Student: The target is an N-acetyltransferase domain-containing protein from Alphaproteobacteria, possibly just one domain of it: MVDLLVTYMEMIAPPSGDAFAAPAPGAMVAHETLDIAGYERLYRAVGEPVQWDQRLRMGSGELERLLALASTHIHVLRVDGEAAGLCEFNSVGQADVELTHFGLIPRFQGRKLGPFLLDRSLRAVWSHRPRRLWLHTDTFDHPGAQSVYTRAGFRPFLQRMETFPD

The starting minibinder is: QSFSMTREEFRETVEKYVDFALKRYGDNELTREFARFARRLIQENAEEEEDDEEETGRYFREFRKEYKKFLREIHQQ

Folding the sequences together gives this model.
């Protein structure tokens, strides 16, 4: 058992200012429909270094149903056609939308692609006119994540220590 | 995505873990030792001449190791 500080953040208005320019000419972000194999490949590539496991614990049928929901949106960053990262949302089309996963494959990090992926994904989701977006993150496993979300327009609204299995 | 951490973020986060540890596990030798170690890391980071987010990230990794050690020891009591 490990107790970690979890920060809950919300965004109650769309991103201000102009959409971020692509940091490289071949960088593109789009809402994609991925099959299970493609999703799992990308999820593992992004999440393995930071030990994402939530979607991998699901049975194949359960994951397939999640990916088929019209309200599940997965935005994929592609650089010259190669998948480089994802930004995933639940409940798109509803009043409260959750950002569930956001990250880049390691070799694509440090090139300003993360902020680009996040900005374009947020603008796409806000076009569905939610009342707010929210997320939670922990600084123990994700140091610096809060600053990234704050720059994008999220603000913390709750922090609490939560217990996780080892 | 690469994660880095500002000096302010580091201090605030570590202080919350120290406050939690004292509240959850009480005032005892292990919690005081953990608190002293954690606060020393805050002080050492604050004495760096510049707010280098990657260097602060290294201080945070040291904190993570000590926190996990503390949890093992306090649960063995």
């Amino acid at each position: 058992m490990v107790d970690l500080l979890v920060t809950y953040m919300e965004m109650i208005a769309p991103p201000s200012g102009d959409a971020f320019a692509a940091p490289a000419p071949g960088a593109m972000v789009a809402h994609e429909t991925l099959d299970i194999a493609g999703y799992e490949r990308l999820y593992r590539a992004v999440g393995e270094p930071v030990q994402w496991d939530q979607r991998l614990r699901m049975g194949s049928g359960e994951l397939e149903r999640l990916l088929a929901l019209a309200s599940t949106h997965i935005h994929v960053l592609r650089v010259d056609g190669e998948a480089a990262g994802l930004c995933e949302f639940n409940s798109v089309g509803q009043a409260d939308v959750e950002l569930t996963h956001f990250g880049l494959i390691p070799r694509f990090q440090g090139r300003k692609l993360g902020p680009f992926l996040l900005d374009r994904s947020l603008r796409a989701v806000w076009s569905h006119r939610p009342r707010r977006l929210w997320l939670h993150t922990d600084t123990f496993d994700h140091p610096g994540a809060q600053s990234v979300y704050t720059r994008a327009g999220f603000r913390p609204f709750l922090q609490r220590m939560e217990t996780f299995p080892d | 995505q690469s994660f880095s951490m500002t000096r302010e973020e580091f201090r605030e986060t570590v202080e919350k873990y120290v406050d939690f540890a004292l509240k959850r596990y009480g005032d005892n030798e292990l919690t005081r030792e953990f608190a002293r170690f954690a606060r020393r890391l805050i002080q050492e980071n604050a004495e760096e001449e510049e707010d280098d987010e990657e260097e602060t990230g290294r201080y945070f990794r040291e904190f993570r190791k000590e926190y996990k050690k503390f949890l093992r020891e306090i649960h063995q009591q």

Where do they meet?

Tutor: The binder's opening loop and first and third helices cover the target's N-terminal strand, its loop from Thr139 to Pro143, and nearby residues including Phe102 and Met161. All structures and binding changes here are computed, not measured.

Student: The first trial is p.Glu9Leu/p.Tyr17Met/p.Lys68Ser. Glu9 hydrogen-bonds to target Ser147, Lys68 touches target Phe140, and Tyr17 lies against target Leu4, Leu5, Phe140 and Met161, bonding to Leu5's backbone. Would these edits hurt binding?

Tutor: Yes, they're predicted to hurt badly, leaving no reliable pose. Methionine lacks tyrosine's ring and hydroxyl, a plausible cause, though any of the edits could contribute.

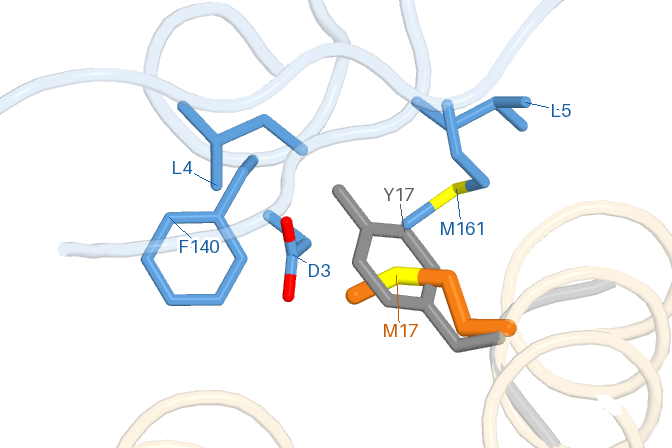
Binder p.Tyr17Met overlaid on the earlier pose, old side chain gray and new orange, with target residues including Leu5 and Phe140 in blue. In every panel, a dashed line is a polar contact in that particular model; the discussion ignores those that don't recur across predictions.

Student: In p.Thr13Ile/p.Arg64Lys/p.His75Arg, Thr13 and His75 only graze target Thr139 and Met1, respectively. Arg64 touches target Phe140, bonds to its backbone and salt-bridges target Asp141. Does binding improve?

Tutor: Yes, predicted binding improves, making this the best design so far. Ile13 packs against target Thr139, while Arg75 bonds to target Met1's backbone and pairs with Asp3. These gains may outweigh Lys64 losing the salt bridge.

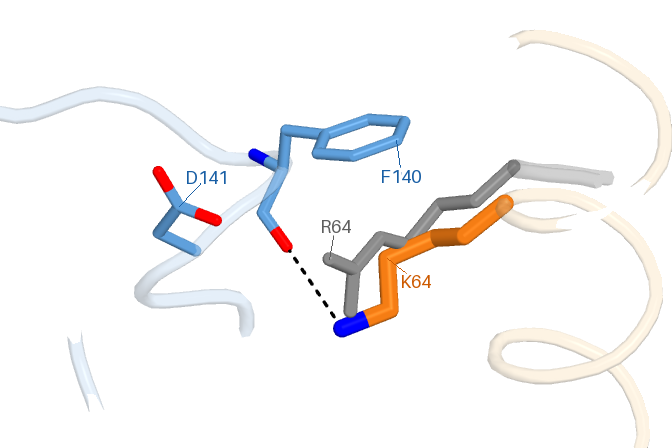
Binder p.Arg64Lys beside target Phe140 and Asp141.

Student: Phe3 now rests on target Phe102, Gly144, Ala145 and Val148; Lys16 touches target Leu5 and bonds to Gln159. Does p.Phe3Met/p.Lys16Gln make the binder stickier?

Tutor: Yes, stickier in the model, so both edits stay. Both new residues only brush the target, so their contacts don't explain it. Elsewhere, binder Ile13, Phe20 and Phe63 gain packing, perhaps through resettling.

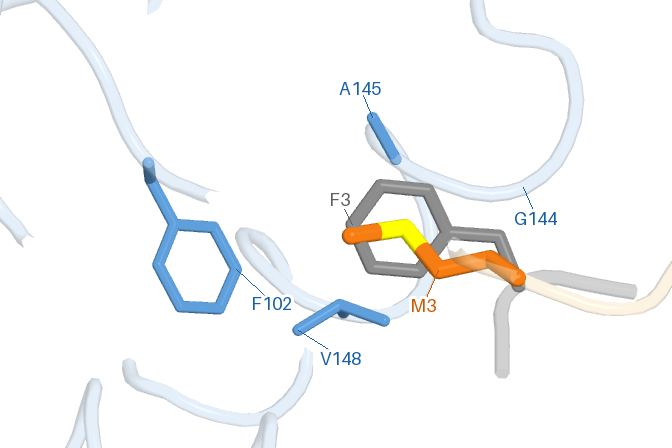
Binder p.Phe3Met near target Phe102, Gly144, Ala145 and Val148.

Student: Met3 skims target Gly144, and Arg75 holds target Met1 and Asp3. Is p.Met3Tyr/p.Arg75Lys stronger or weaker than the best design so far?

Tutor: Neither, it's predicted about on par and isn't kept. Tyr3 packs against target Gly144, while Lys75 retains only the Asp3 salt bridge. The changes may cancel, or matter little.

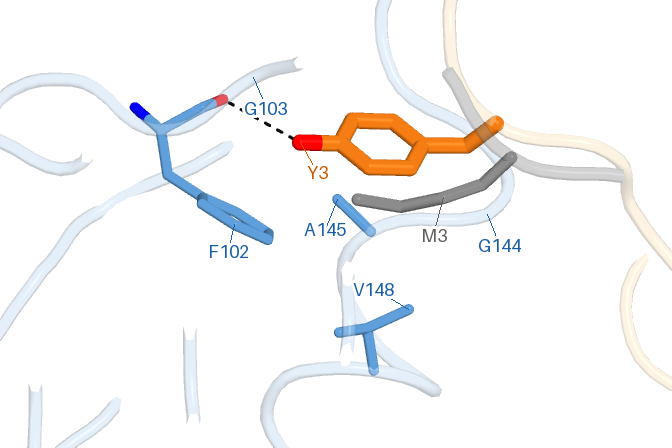
Binder p.Met3Tyr near target Phe102 and Gly144.

Student: Gln1 grazes target Val50, Phe20 covers target Leu5 and Met161, and Lys64 bonds to target Phe140's backbone. Would p.Gln1Tyr/p.Phe20Trp/p.Lys64His hurt?

Tutor: Yes, it's expected to hurt greatly. Tyr1 makes only glancing contacts, Trp20 trades target Leu5 for Asp3, and His64 loses the bond. Binder Tyr17, Phe60 and Phe63 all leave target Phe140, which may be the main cost.

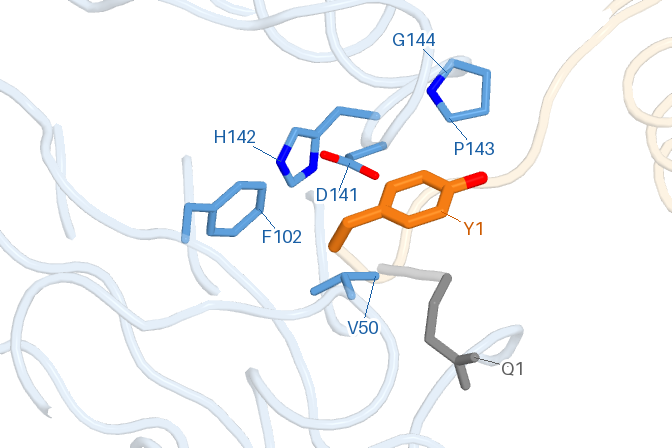
Binder p.Gln1Tyr near target Val50, Phe102 and His142, with the old binder overlaid on the new pose.

Student: With Phe20 against target Leu5 and Met161, and Leu71 against target Val2, does p.Phe20Met/p.Leu71Asn improve binding?

Tutor: Yes, computed binding improves, and both edits carry forward. Flexible Met20 keeps those partners and adds target Asp3. Asn71 keeps Val2 and bonds to Asp3's backbone, suggesting an amide suits this strand edge. Binder Arg24 and Lys64 also gain salt bridges to target Asp3 and Asp141, respectively.

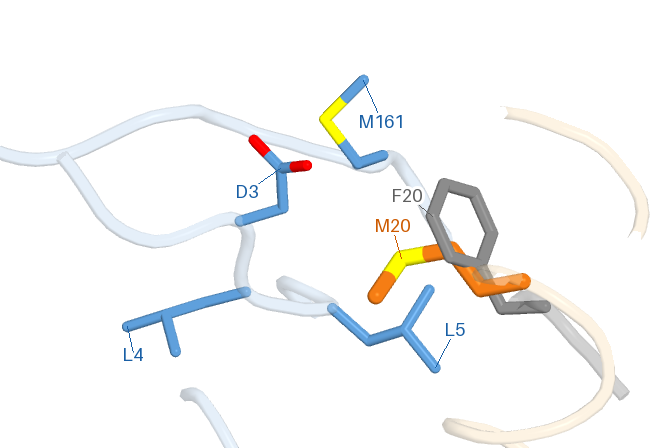
Binder p.Phe20Met beside target Asp3, Leu5 and Met161.

Student: Ile13 touches target Thr139 and Pro143, Phe63 meets target Phe140, and Arg75 holds target Met1 and Asp3. Is p.Ile13Pro/p.Phe63Leu/p.Arg75Lys stickier?

Tutor: No, it's predicted to be far less sticky. Pro13 loses target Pro143 and may distort its helix, while Leu63 has no lasting contact. Lys75 again keeps only Asp3, but it appeared in a neutral trial, so the other edits look likelier causes.

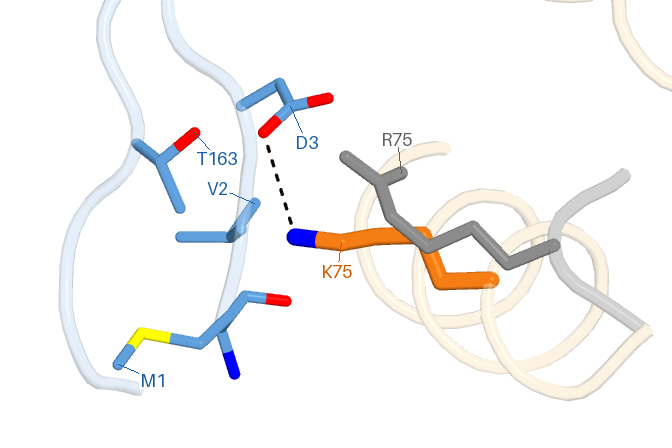
Binder p.Arg75Lys near target Met1 and Asp3.

Student: Arg24 pairs with target Asp3 and touches Met161; Lys64 holds target Phe140 and Asp141. Is p.Arg24Ser/p.Lys64Leu stronger or weaker?

Tutor: Much weaker, by prediction. Ser24 and Leu64 still pack, but both salt bridges and the bond to target Phe140 vanish, and several binder rings leave Phe140. Positive charges probably help seat the binder against these aspartates.

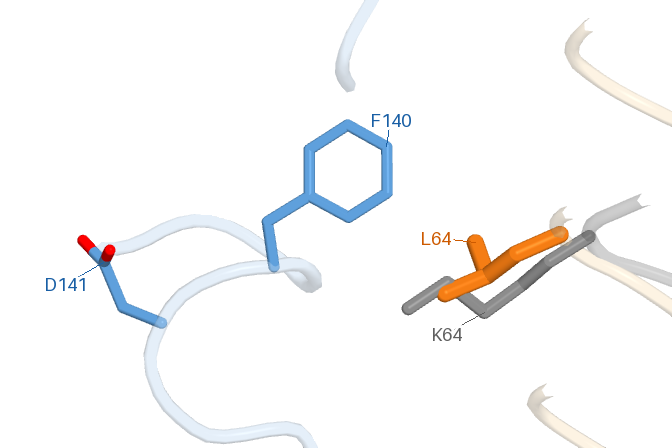
Binder p.Lys64Leu beside target Phe140 and Asp141.

Student: Gln1 now skims target Val148, Met5 touches target Pro143, and Phe63 meets target Phe140. Would p.Gln1Leu/p.Met5Gln/p.Phe63Val hurt?

Tutor: Yes, it's predicted to hurt. Leu1 gains packing on target Phe102, Ala145 and Val148, and Gln5 keeps Pro143. Val63, however, seems too short to reach Phe140, which may matter more.

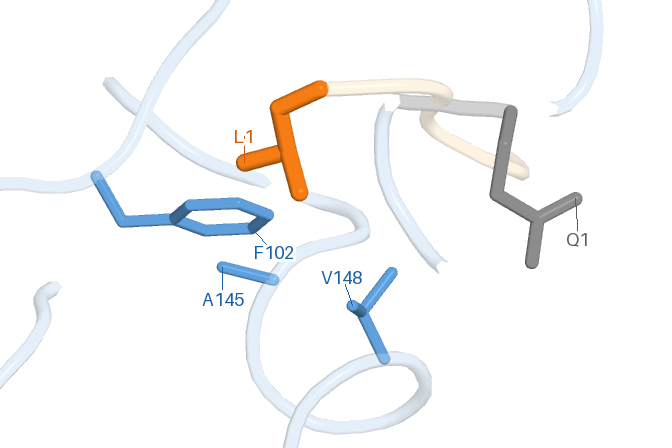
Binder p.Gln1Leu near target Phe102, Ala145 and Val148, with the old binder overlaid on the new pose.

Student: Glu9 brushes target Ser147. Tyr67 contacts target Val2, Asp3 and Phe140, bonding to Asp3's backbone. Does p.Glu9Gly/p.Tyr67Phe improve on the best design so far?

Tutor: No, modelled binding declines sharply. Phe67, lacking the hydroxyl, loses the bond and target Val2, and binder Arg75 releases target Met1. Gly9 makes no stable contact and could also loosen its helix.

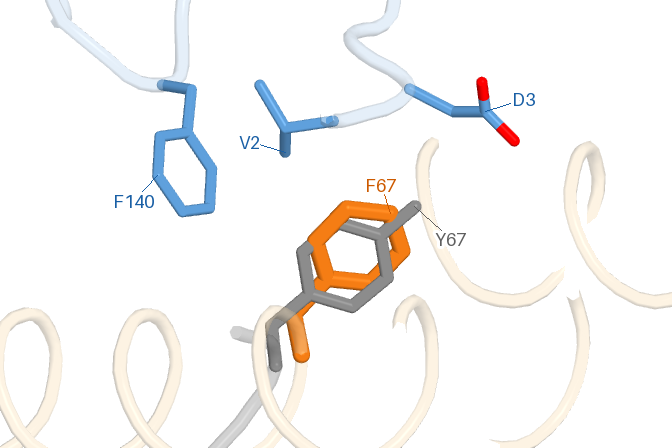
Binder p.Tyr67Phe beside target Val2, Asp3 and Phe140.

Student: Ile13 sits on target Thr139 and Pro143, Tyr17 spans target Leu4, Leu5 and Phe140, and Lys64 holds target Phe140 and Asp141. Is p.Ile13His/p.Tyr17Leu/p.Lys64Val stickier?

Tutor: No, far less sticky in the prediction, with no trustworthy pose. Leucine can't supply tyrosine's hydroxyl, valine has no charge, and histidine is more polar than isoleucine; their effects can't be separated.

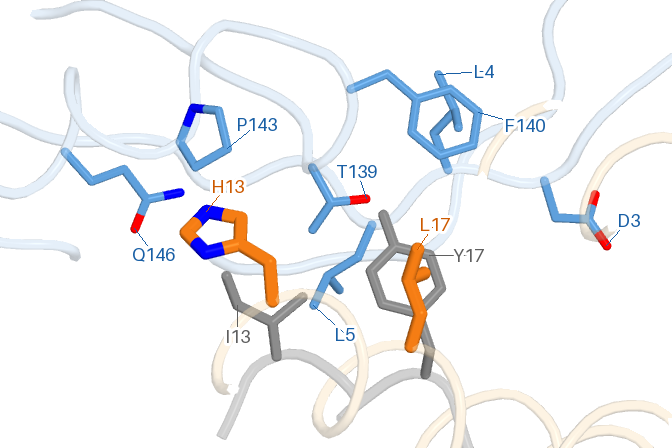
Binder p.Tyr17Leu/p.Ile13His near target Leu5, Thr139, Phe140 and Pro143.

Student: Met5 rests against target Pro143, and Phe63 against target Phe140. Is p.Met5Lys/p.Phe63Asp stronger or weaker?

Tutor: It's predicted far weaker, and its placement is uncertain. Both edits put charges against nonpolar rings, probably a costly place to shed water.

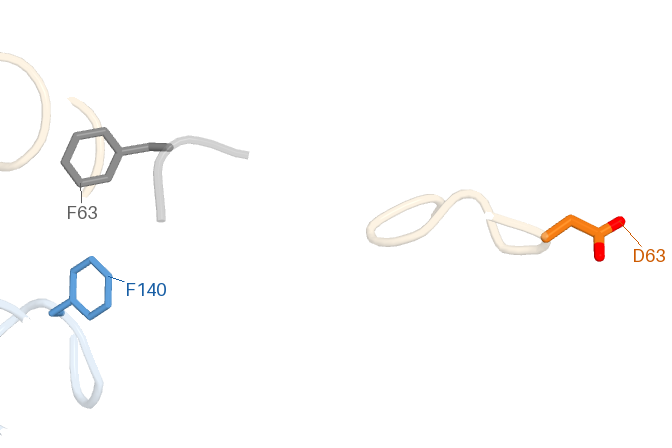
Binder p.Phe63Asp overlaid on the earlier pose beside target Phe140.

Student: Met5 touches target Pro143, Gln16 grazes target Leu5 and Gln159, and Phe60 covers target Phe140 and Pro143. Would p.Met5His/p.Gln16Asn/p.Phe60His hurt?

Tutor: No, it should help, according to the model, and becomes the best design so far. Both histidines pack against target Pro143, while Asn16 just skims Leu5. His60 bonds to target Phe140's backbone as binder Lys64 gives up that bond. A small polar ring may suit this loop.

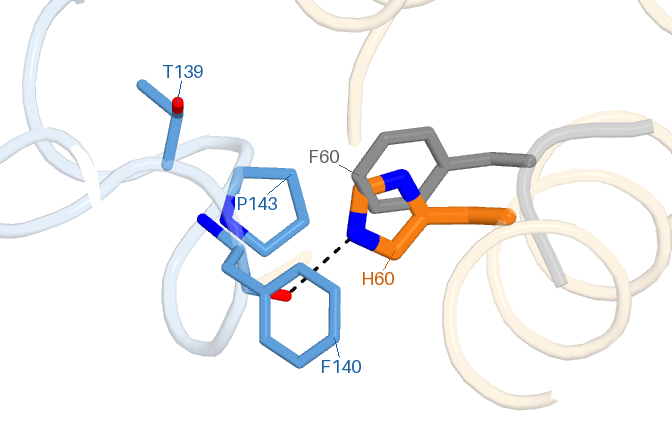
Binder p.Phe60His beside target Thr139, Phe140 and Pro143.

Student: Arg24 and Arg75 pair with target Asp3, and Lys64 with target Asp141. Does p.Arg24Asn/p.Lys64Tyr/p.Arg75Gln improve binding?

Tutor: No, predicted binding falls steeply, and no dependable pose emerges. The replacements are all uncharged, so lost salt bridges are a likely reason.

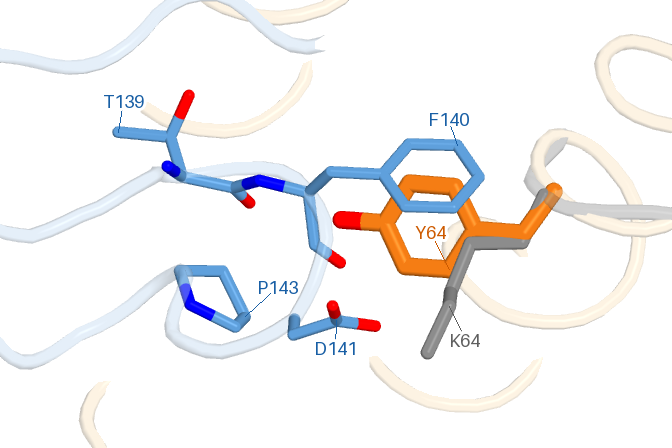
Binder p.Lys64Tyr overlaid on the earlier pose near target Phe140 and Asp141.

Student: His5 and His60 touch target Pro143, and His60 bonds to target Phe140's backbone. Is p.His5Ile/p.His60Tyr stickier?

Tutor: No, it's expected to be less sticky. Ile5 keeps target Pro143, and Tyr60 even adds packing on Phe140 and a bond to Thr139's backbone. The contacts don't account for the decline.

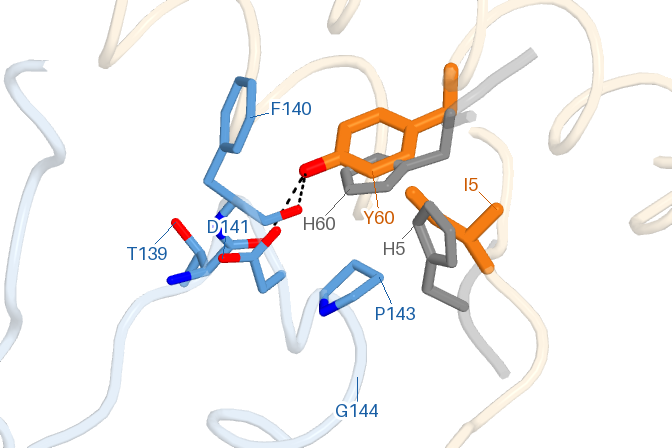
Binder p.His60Tyr/p.His5Ile near target Thr139, Phe140 and Pro143.

Student: Asn16 grazes target Leu5, Met20 covers target Leu5 and Met161, and Tyr67 contacts target Val2, Asp3 and Phe140. Is p.Asn16Leu/p.Met20Gly/p.Tyr67Met stronger or weaker?

Tutor: Far weaker as modelled, and the binder shifts. Leu16 gains packing on target Leu5, but Gly20 hardly reaches Met161, and Met67 leaves Val2 and Asp3 for Thr139, keeping Phe140. Binder Tyr17 loses its bond to target Leu5, suggesting the grip along the strand slips.

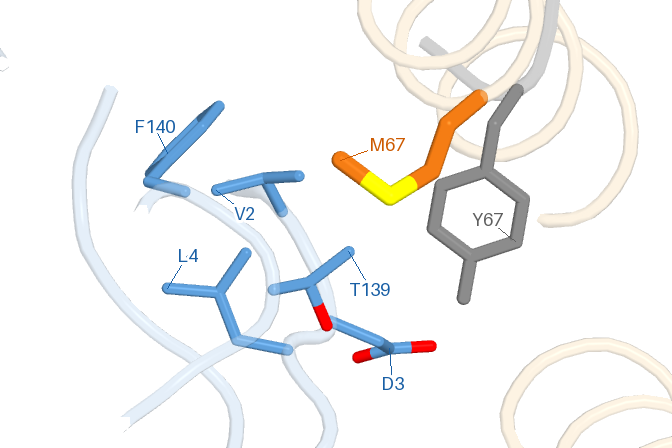
Binder p.Tyr67Met near target Val2, Asp3, Thr139 and Phe140.

Student: Which design is best overall?

Tutor: The one from the p.Met5His/p.Gln16Asn/p.Phe60His trial, with a confident modelled interface and far better predicted binding than the start: QSMSHTREEFREIVENYVDMALKRYGDNELTREFARFARRLIQENAEEEEDDEEETGRYHREFKKEYKKFNREIRQQ

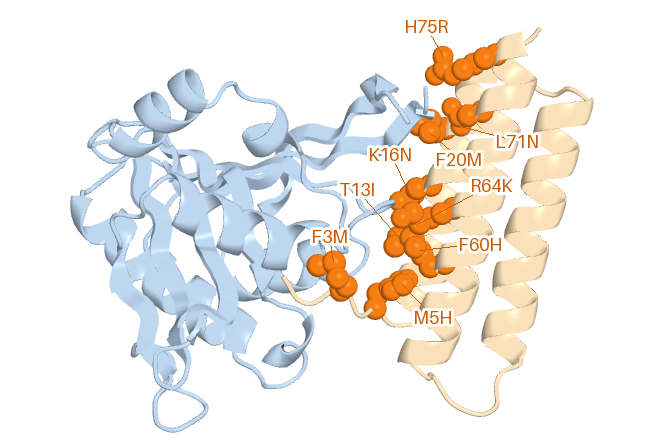
The final complex, with the target pale blue, the binder pale orange and side chains that differ from the start as orange spheres.

Student: What does this target want from a binder?

Tutor: Edits came in groups, so individual roles are inferred. Along the target's N-terminal strand, the predictions favor binder Tyr17, Tyr67 and Asn71 for packing and backbone hydrogen bonds, with flexible Met20 alongside. At the target's loop, they favor aromatic Phe63 against Phe140, and nonpolar Ile13 and histidines at 5 and 60 around Pro143. They also favor positive side chains at binder 24 and 75 for target Asp3, and at 64 for target Asp141.

They argue against removing those charges, replacing either tyrosine, shrinking or charging Phe63, and putting proline or glycine in the first helix. Extra packing by the binder's opening loop doesn't appear to repay such losses.